The binder covers a mostly helical surface near the C-terminus of a YHS domain-containing (seleno)protein from an unclassified Mesorhizobium. Charged side chains line one end of this surface, hydrophobic ones occupy the middle, and a loop borders it. The binder is a nanobody, and both chains are numbered sequentially, without an antibody scheme. All structures, and all verdicts on whether a change helps or harms binding, are computed rather than measured.

Target: MLAAPGLARATDLINQSSDGIAIRGYDTVAYFTDAKAVKGSEEFSYTWLGATWHFASAKHRDLFASDPVKYAPQYGGYCSDAMVDGFTANANPEAWRIVEGKLYLNTSQAALLEWELNTAEEIERADFQWGVIKANLTH

Starting binder: EVQLVESGGGLVQAGGSLRLFCAASGFTVSKYLMAWLRQAPGKRREWVALITRSGRARYADSVKDRFTISRDNAKNTVSLQMNSLKPEDTAIYFCARQEDLWELLWGQGTQVTVSS

Predicted structure:
Amino acid sequence: MLAAPGLARATDLINQSSDGIAIRGYDTVAYFTDAKAVKGSEEFSYTWLGATWHFASAKHRDLFASDPVKYAPQYGGYCSDAMVDGFTANANPEAWRIVEGKLYLNTSQAALLEWELNTAEEIERADFQWGVIKANLTH
Amino acid sequence: EVQLVESGGGLVQAGGSLRLFCAASGFTVSKYLMAWLRQAPGKRREWVALITRSGRARYADSVKDRFTISRDNAKNTVSLQMNSLKPEDTAIYFCARQEDLWELLWGQGTQVTVSS
Repeated sequence: MLAAPGLARATDLINQSSDGIAIRGYDTVAYFTDAKAVKGSEEFSYTWLGATWHFASAKHRDLFASDPVKYAPQYGGYCSDAMVDGFTANANPEAWRIVEGKLYLNTSQAALLEWELNTAEEIERADFQWGVIKANLTH
Repeated sequence: EVQLVESGGGLVQAGGSLRLFCAASGFTVSKYLMAWLRQAPGKRREWVALITRSGRARYADSVKDRFTISRDNAKNTVSLQMNSLKPEDTAIYFCARQEDLWELLWGQGTQVTVSS
């Protein structure tokens, strides 16, 4: 699979590669514990919501397994800024932000900065749009 | 019991207008993001317009400048004014409420049919 255009496959609940690897293999626990984007390893993996999640350590994998909702990105790991208008776009794991204990990803640093200007309303709108996408997946 | 009931749909000629209404019961509309979705035959549901809790309206590109969403807090209703209707606007229109954990609640829908 070539690098996707600005949109991920609309039918996947988790933003994942064609071989099923969530969030381009980045360790989503590391955003919370280390405040940085860290590439995980297939050595430390966990299957959740139809995707394989990689971690930089067994400790991080075990933390994720104990509470995946806490450590997974919002909106399945699709870009938060695109989600404001209801689009699923692949995210850049390096473009991230934690807001009130929740992990959000964006397509680029520029998209992240623009999203941050109106975070509360953008989250309200993105939460709604994700609800529409999930409803279409389950009906 | 929480309910959303849509009304105001019908058959209209291209270029015409319709106003849809959404009556909400069991909750206060101003405390939630409220929206209109639509679904044409064989298509996925798509959002059309929304009004945030603070009262800001946003629109899908396909309807921008033709549709206007409004909220009447005294009547606990949401409405959608649809102008300059096109055949591609033909769909079942649903009023929707945002829920916790990204779930949606919507009504039975009201049919809008735009003839050429």

At the start, the binder's CDR2 faces target E121, E124 and R125. Residues from all three CDRs and the framework surround target F128, and CDR3 reaches the target loop at Q74 and Y75. Each trial modifies the best design so far, called the reference, and is compared with it.

## Trial 1: L50F+L101I

Computationally, the binder carrying L50F+L101I binds far less favorably than the reference. In CDR2, L50 rests against target F128, while L101 in CDR3 only grazes target K134. The variant cannot be placed reliably on the target. A larger ring may crowd F128, but neither change is tested alone.

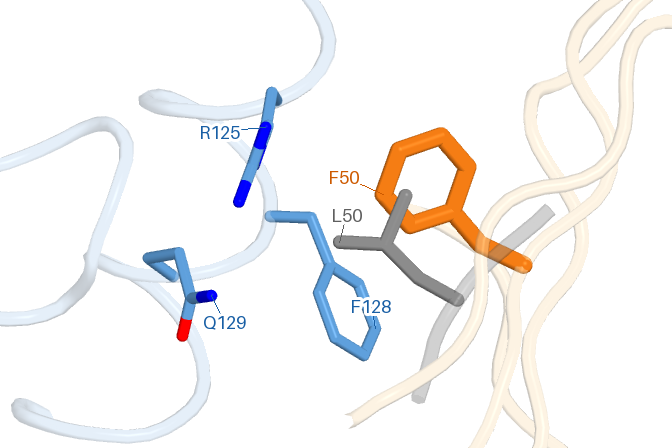
L50F beside target R125, F128 and Q129, with the old side chain gray, the new one orange and target residues blue. Throughout, dashed lines are the polar contacts of just the one model drawn; the text counts only contacts that most of the models share.

## Trial 2: T52A

Once T52A is made, the predicted interaction with the target is weakened. T52 in CDR2 lies against target E121 and R125, whereas alanine reaches only E121. The shorter side chain probably leaves this part of the helix less well covered.

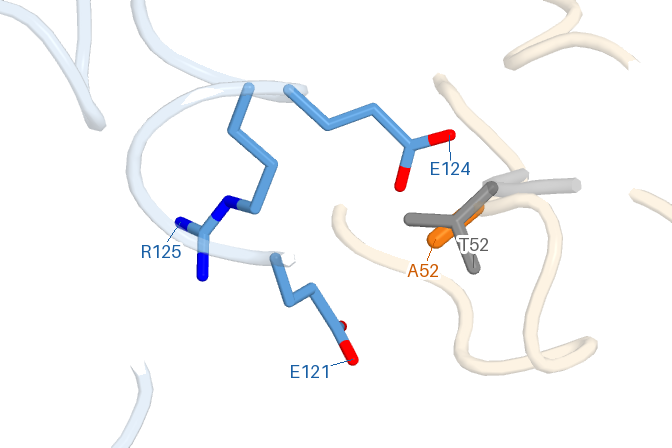
T52A with target E121, E124 and R125.

## Trial 3: L33V

In the L33V variant, predicted recognition of the target is much poorer. L33 in CDR1 spans target E124, R125 and F128, linking the charged patch to the hydrophobic one. Valine is shorter and branches nearer the backbone, so it may fit this space badly, although no dependable complex emerges to show it.

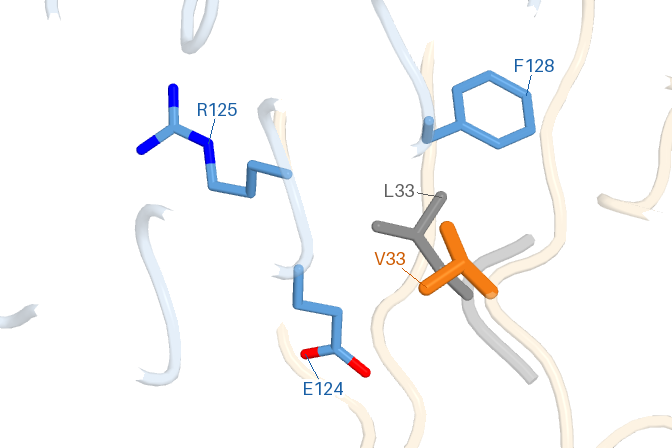
L33V with target E124, R125 and F128.

## Trial 4: R58Y

The binder carrying R58Y is computed to bind more favorably than the reference. R58 in CDR2 lies against target R125, bringing like charges together. Tyrosine keeps that contact and adds a hydrogen bond to target E121. Relief of repulsion and the new bond plausibly both contribute, and R58Y is carried forward.

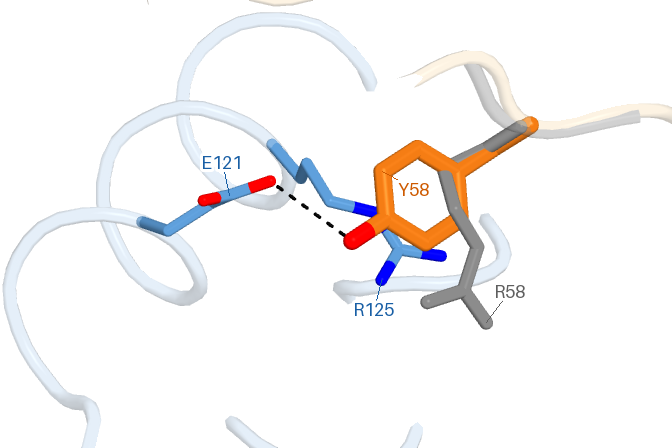
R58Y with target E121 and R125.

## Trial 5: L33P

With L33P in place, the modelled interaction is undermined. Proline retains leucine's contact with target E124 but loses R125 and F128. Nearby, binder T52 loses target E124 and R125, while binder L50, S54 and A96 gain contacts with target R125, E121 and F128, respectively. These adjustments apparently fail to replace what leucine supplies.

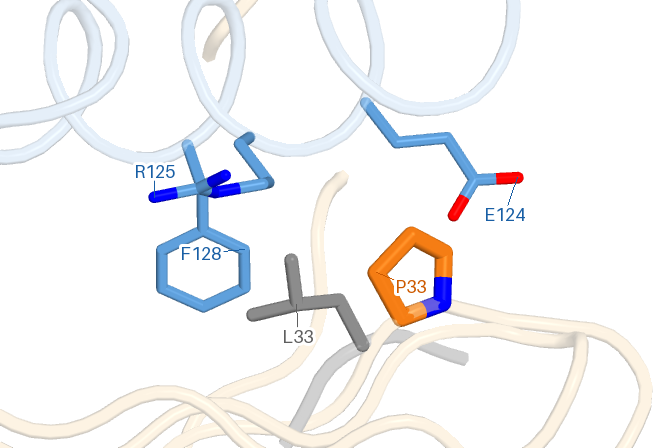
L33P with target E124, R125 and F128.

## Trial 6: Q98G+L104V

In the Q98G+L104V variant, recognition is predicted to be better. Both positions are in CDR3. Q98 hydrogen-bonds to the backbone of target E124 and leans on F128, which glycine scarcely reaches. V104 keeps leucine's contacts with target F128, G131 and V132.

Elsewhere, binder S54 gains a hydrogen bond to target E121, and binder A96 meets target F128 as binder L50 leaves it. Smaller side chains may let the binder settle differently against the helix, but the credit cannot be divided. Both changes enter the reference.

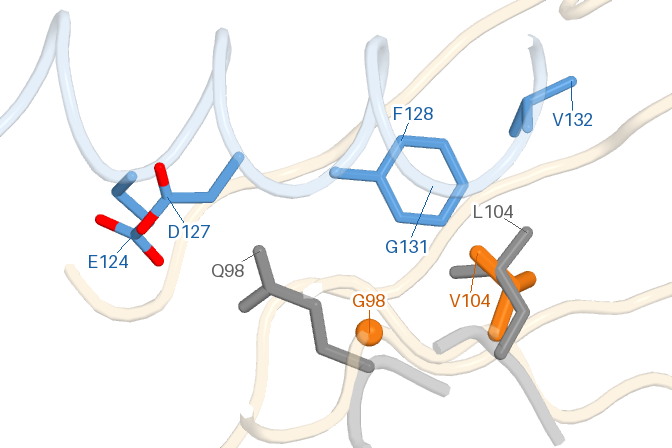
Q98G+L104V with target E124, D127, F128, G131 and V132.

## Trial 7: Y58E+V104L

Computationally, the binder carrying Y58E+V104L binds much less favorably than the reference. Y58 hydrogen-bonds to target E121 and touches R125, and V104 covers target F128, G131 and V132. The variant has no trustworthy bound arrangement. Glutamate could repel E121, but the return to leucine at 104 may also matter.

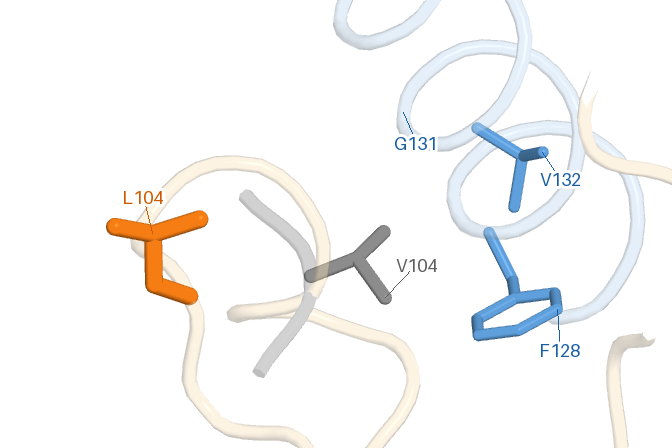
V104L near target F128, G131 and V132, with the variant laid onto the earlier design's pose.

## Trial 8: R53Y

Once R53Y is made, the predicted interaction is severely undermined. R53 in CDR2 holds target E124 through a salt bridge, a backbone hydrogen bond and close packing. Tyrosine cannot supply the positive charge, which is a likely cause, though its own contacts remain undetermined.

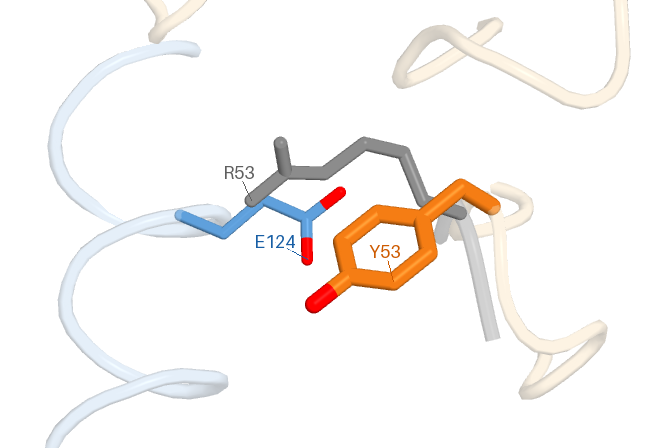
R53Y near target E124, with the variant superimposed on the earlier design's pose.

## Trial 9: G98F

In the G98F variant, computed recognition is far poorer. G98 only brushes target F128, so an aromatic ring might seem a natural addition. Yet no convincing complex forms in the model, suggesting that there is too little room here for a large, rigid side chain.

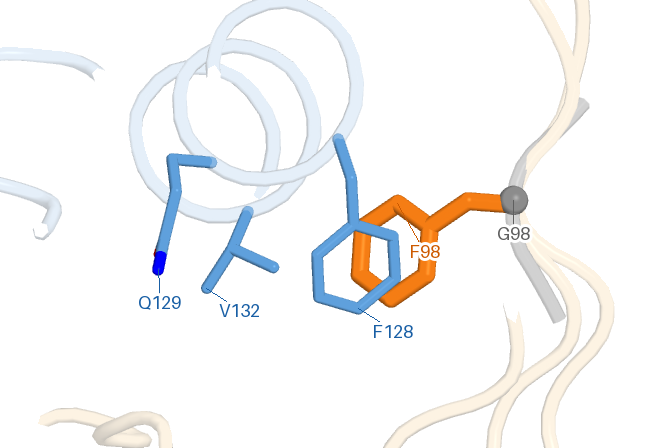
G98F near target F128, Q129 and V132, with the variant laid onto the earlier design's pose.

## Trial 10: T52K

The binder carrying T52K is predicted to bind far less favorably than the reference. T52 now hydrogen-bonds to target E121 and nestles among E121, E124 and R125. Lysine could in principle pair with either glutamate, but the variant finds no reliable placement. Its length, or its charge so near target R125, may be responsible.

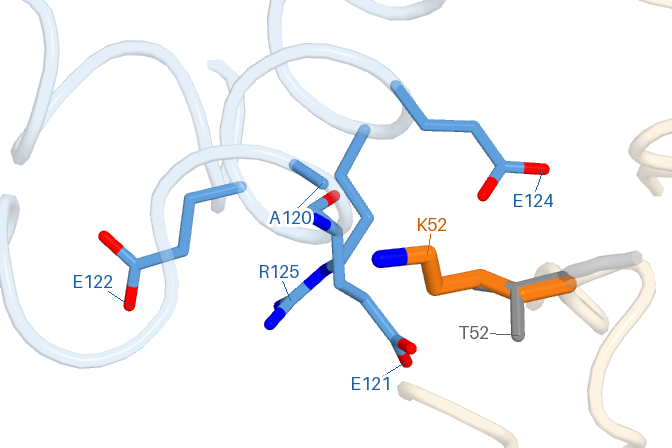
T52K near target E121, E124 and R125, with the variant superimposed on the earlier design's pose.

## Trial 11: T52Y+Y58R

Once T52Y+Y58R is introduced, the modelled interaction is greatly weakened. In the reference, T52 and Y58 each hydrogen-bond to target E121 and touch R125. The new contacts cannot be assigned with confidence. Extra bulk at 52 and renewed repulsion at 58 are both plausible causes, and this trial does not separate them.

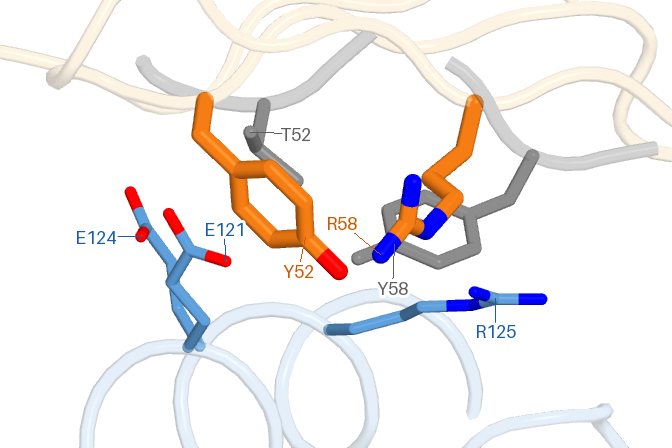
T52Y+Y58R with target E121, E124 and R125.

## Trial 12: Y58R+W102Y

In the Y58R+W102Y variant, predicted recognition is about the same as in the reference. R58 replaces tyrosine's hydrogen bond to target E121 with a salt bridge, but again sits near the positive R125. Binder T52 and S54 lose their hydrogen bonds to E121.

In CDR3, W102 contacts target Q74, D127 and W130. Y102 keeps the latter pair, hydrogen-bonds to Q74 and touches target Y75. Since tyrosine outperforms arginine at 58 in trial 4, a gain at 102 may be offsetting a loss. The reference is unchanged.

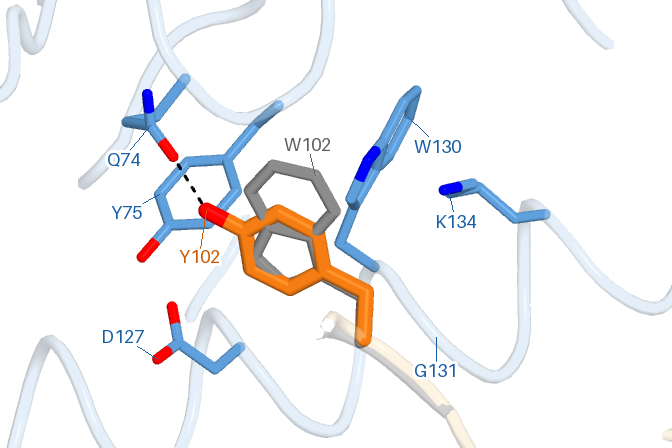
W102Y with target Q74, Y75, D127 and W130.

## Trial 13: T52L

Computationally, the binder carrying T52L binds comparably to the reference. Leucine preserves the packing against target E121, E124 and R125, although the hydrogen bonds from binder positions 52 and 54 to E121 disappear. Filling this space appropriately thus seems to matter more than having a hydroxyl group. The reference keeps threonine.

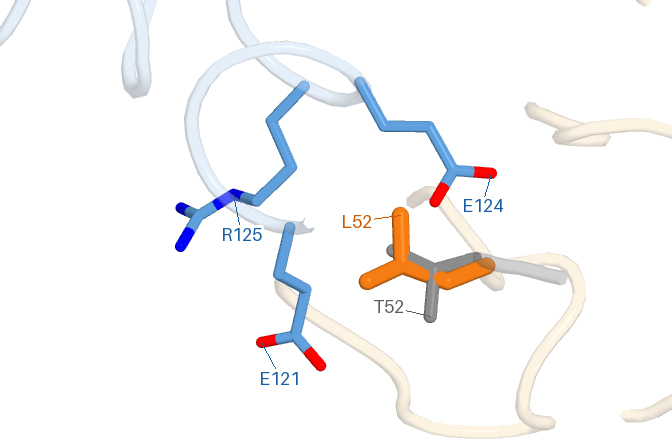
T52L with target E121, E124 and R125.

## Trial 14: W102Q

Once W102Q is made, the predicted interaction is strengthened. Tryptophan lies against target Q74, D127 and W130 without hydrogen-bonding to them. Glutamine hydrogen-bonds to Q74 and D127, fits against target Y75, D127 and W130, and makes a backbone hydrogen bond to target K134. Binder L101 also gains a backbone hydrogen bond to K134.

An amide can both donate and accept hydrogen bonds, which probably suits this partly polar site better than a bulky indole does. W102Q is carried forward.

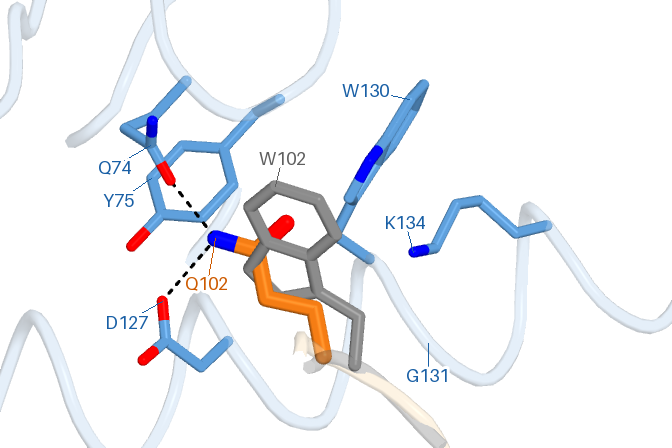
W102Q with target Q74, Y75, D127, W130 and K134.

## Trial 15: L33F

In the L33F variant, modelled recognition is much poorer. Phenylalanine touches target E124, R125 and F128, just as leucine does, so its own contacts do not explain the result. Binder T52, however, loses its hydrogen bond to target E121 and its packing against E124 and R125. The ring may displace this neighbor, at a cost that a new salt bridge from binder R56 to target E121 does not repay.

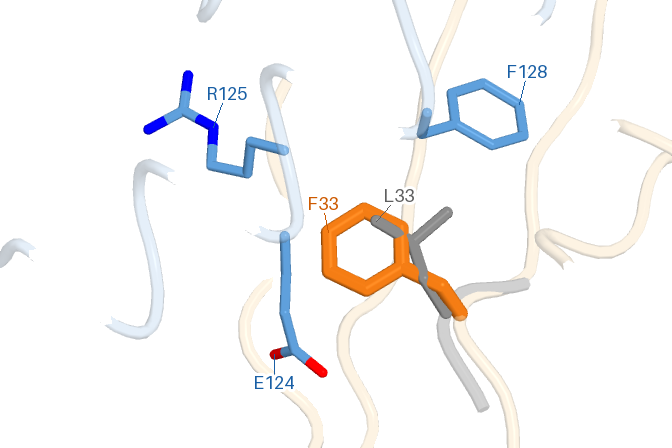
L33F with target E124, R125 and F128.

## Trial 16: T52Y

The binder carrying T52Y is computed to bind far less favorably than the reference. Tyrosine still touches target E121 and R125 and adds a hydrogen bond to R125, but gives up threonine's hydrogen bond to E121 and contact with E124. Binder Y58 also loses its bond to E121. Meanwhile, binder L50 reaches target R125, and binder R56 forms a salt bridge with target E121. Despite these gains, the ring appears too large for the arrangement that accommodates threonine or leucine.

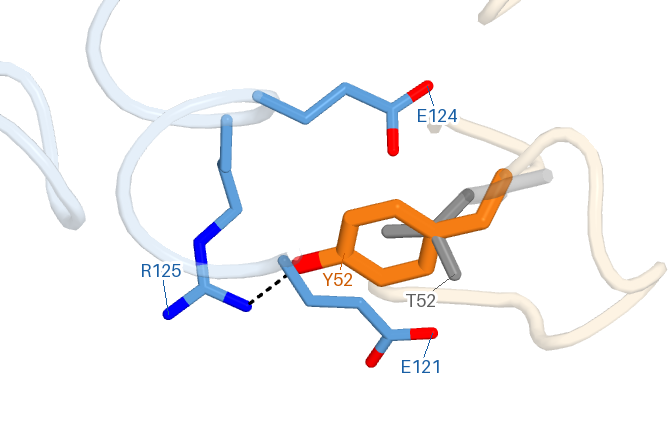
T52Y with target E121, E124 and R125.

## What the target asks of a binder

The best design is that of trial 14, carrying R58Y+Q98G+W102Q+L104V. It is predicted to bind far better than the starting binder, and its interface is modelled with confidence.

Final binder: EVQLVESGGGLVQAGGSLRLFCAASGFTVSKYLMAWLRQAPGKRREWVALITRSGRAYYADSVKDRFTISRDNAKNTVSLQMNSLKPEDTAIYFCARGEDLQEVLWGQGTQVTVSS

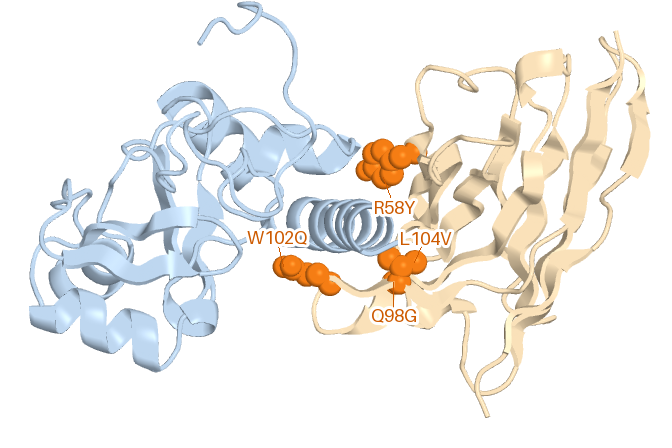
The whole final complex, with the target pale blue, the binder pale orange and the side chains that differ from the start as orange spheres.

Around target F128, the predictions favor a close fit of small and aliphatic side chains. Leucine is preferred at binder position 33 over valine, proline and phenylalanine. Binder G98 and V104 are favored as a pair, and phenylalanine at 98 is best avoided. Binder A35, L37 and A96 complete this patch, while framework residues R44, R45, W47 and W106 extend the interface over target Q129, A135 and N136, though none of these positions is varied.

At the charged end of the helix, the predictions favor arginine at binder position 53 to pair with target E124, and tyrosine at 58 to hydrogen-bond to target E121 without repelling R125. Position 52 calls for an uncharged side chain of moderate size, such as threonine or leucine, with alanine disfavored and lysine and tyrosine strongly so.

Where target Q74 and D127 meet, the predictions favor a hydrogen-bonding glutamine over tryptophan at binder position 102. Across this surface, they reward matching size and polarity to each site, and they warn against extra aromatic bulk at binder positions 33, 52 and 98.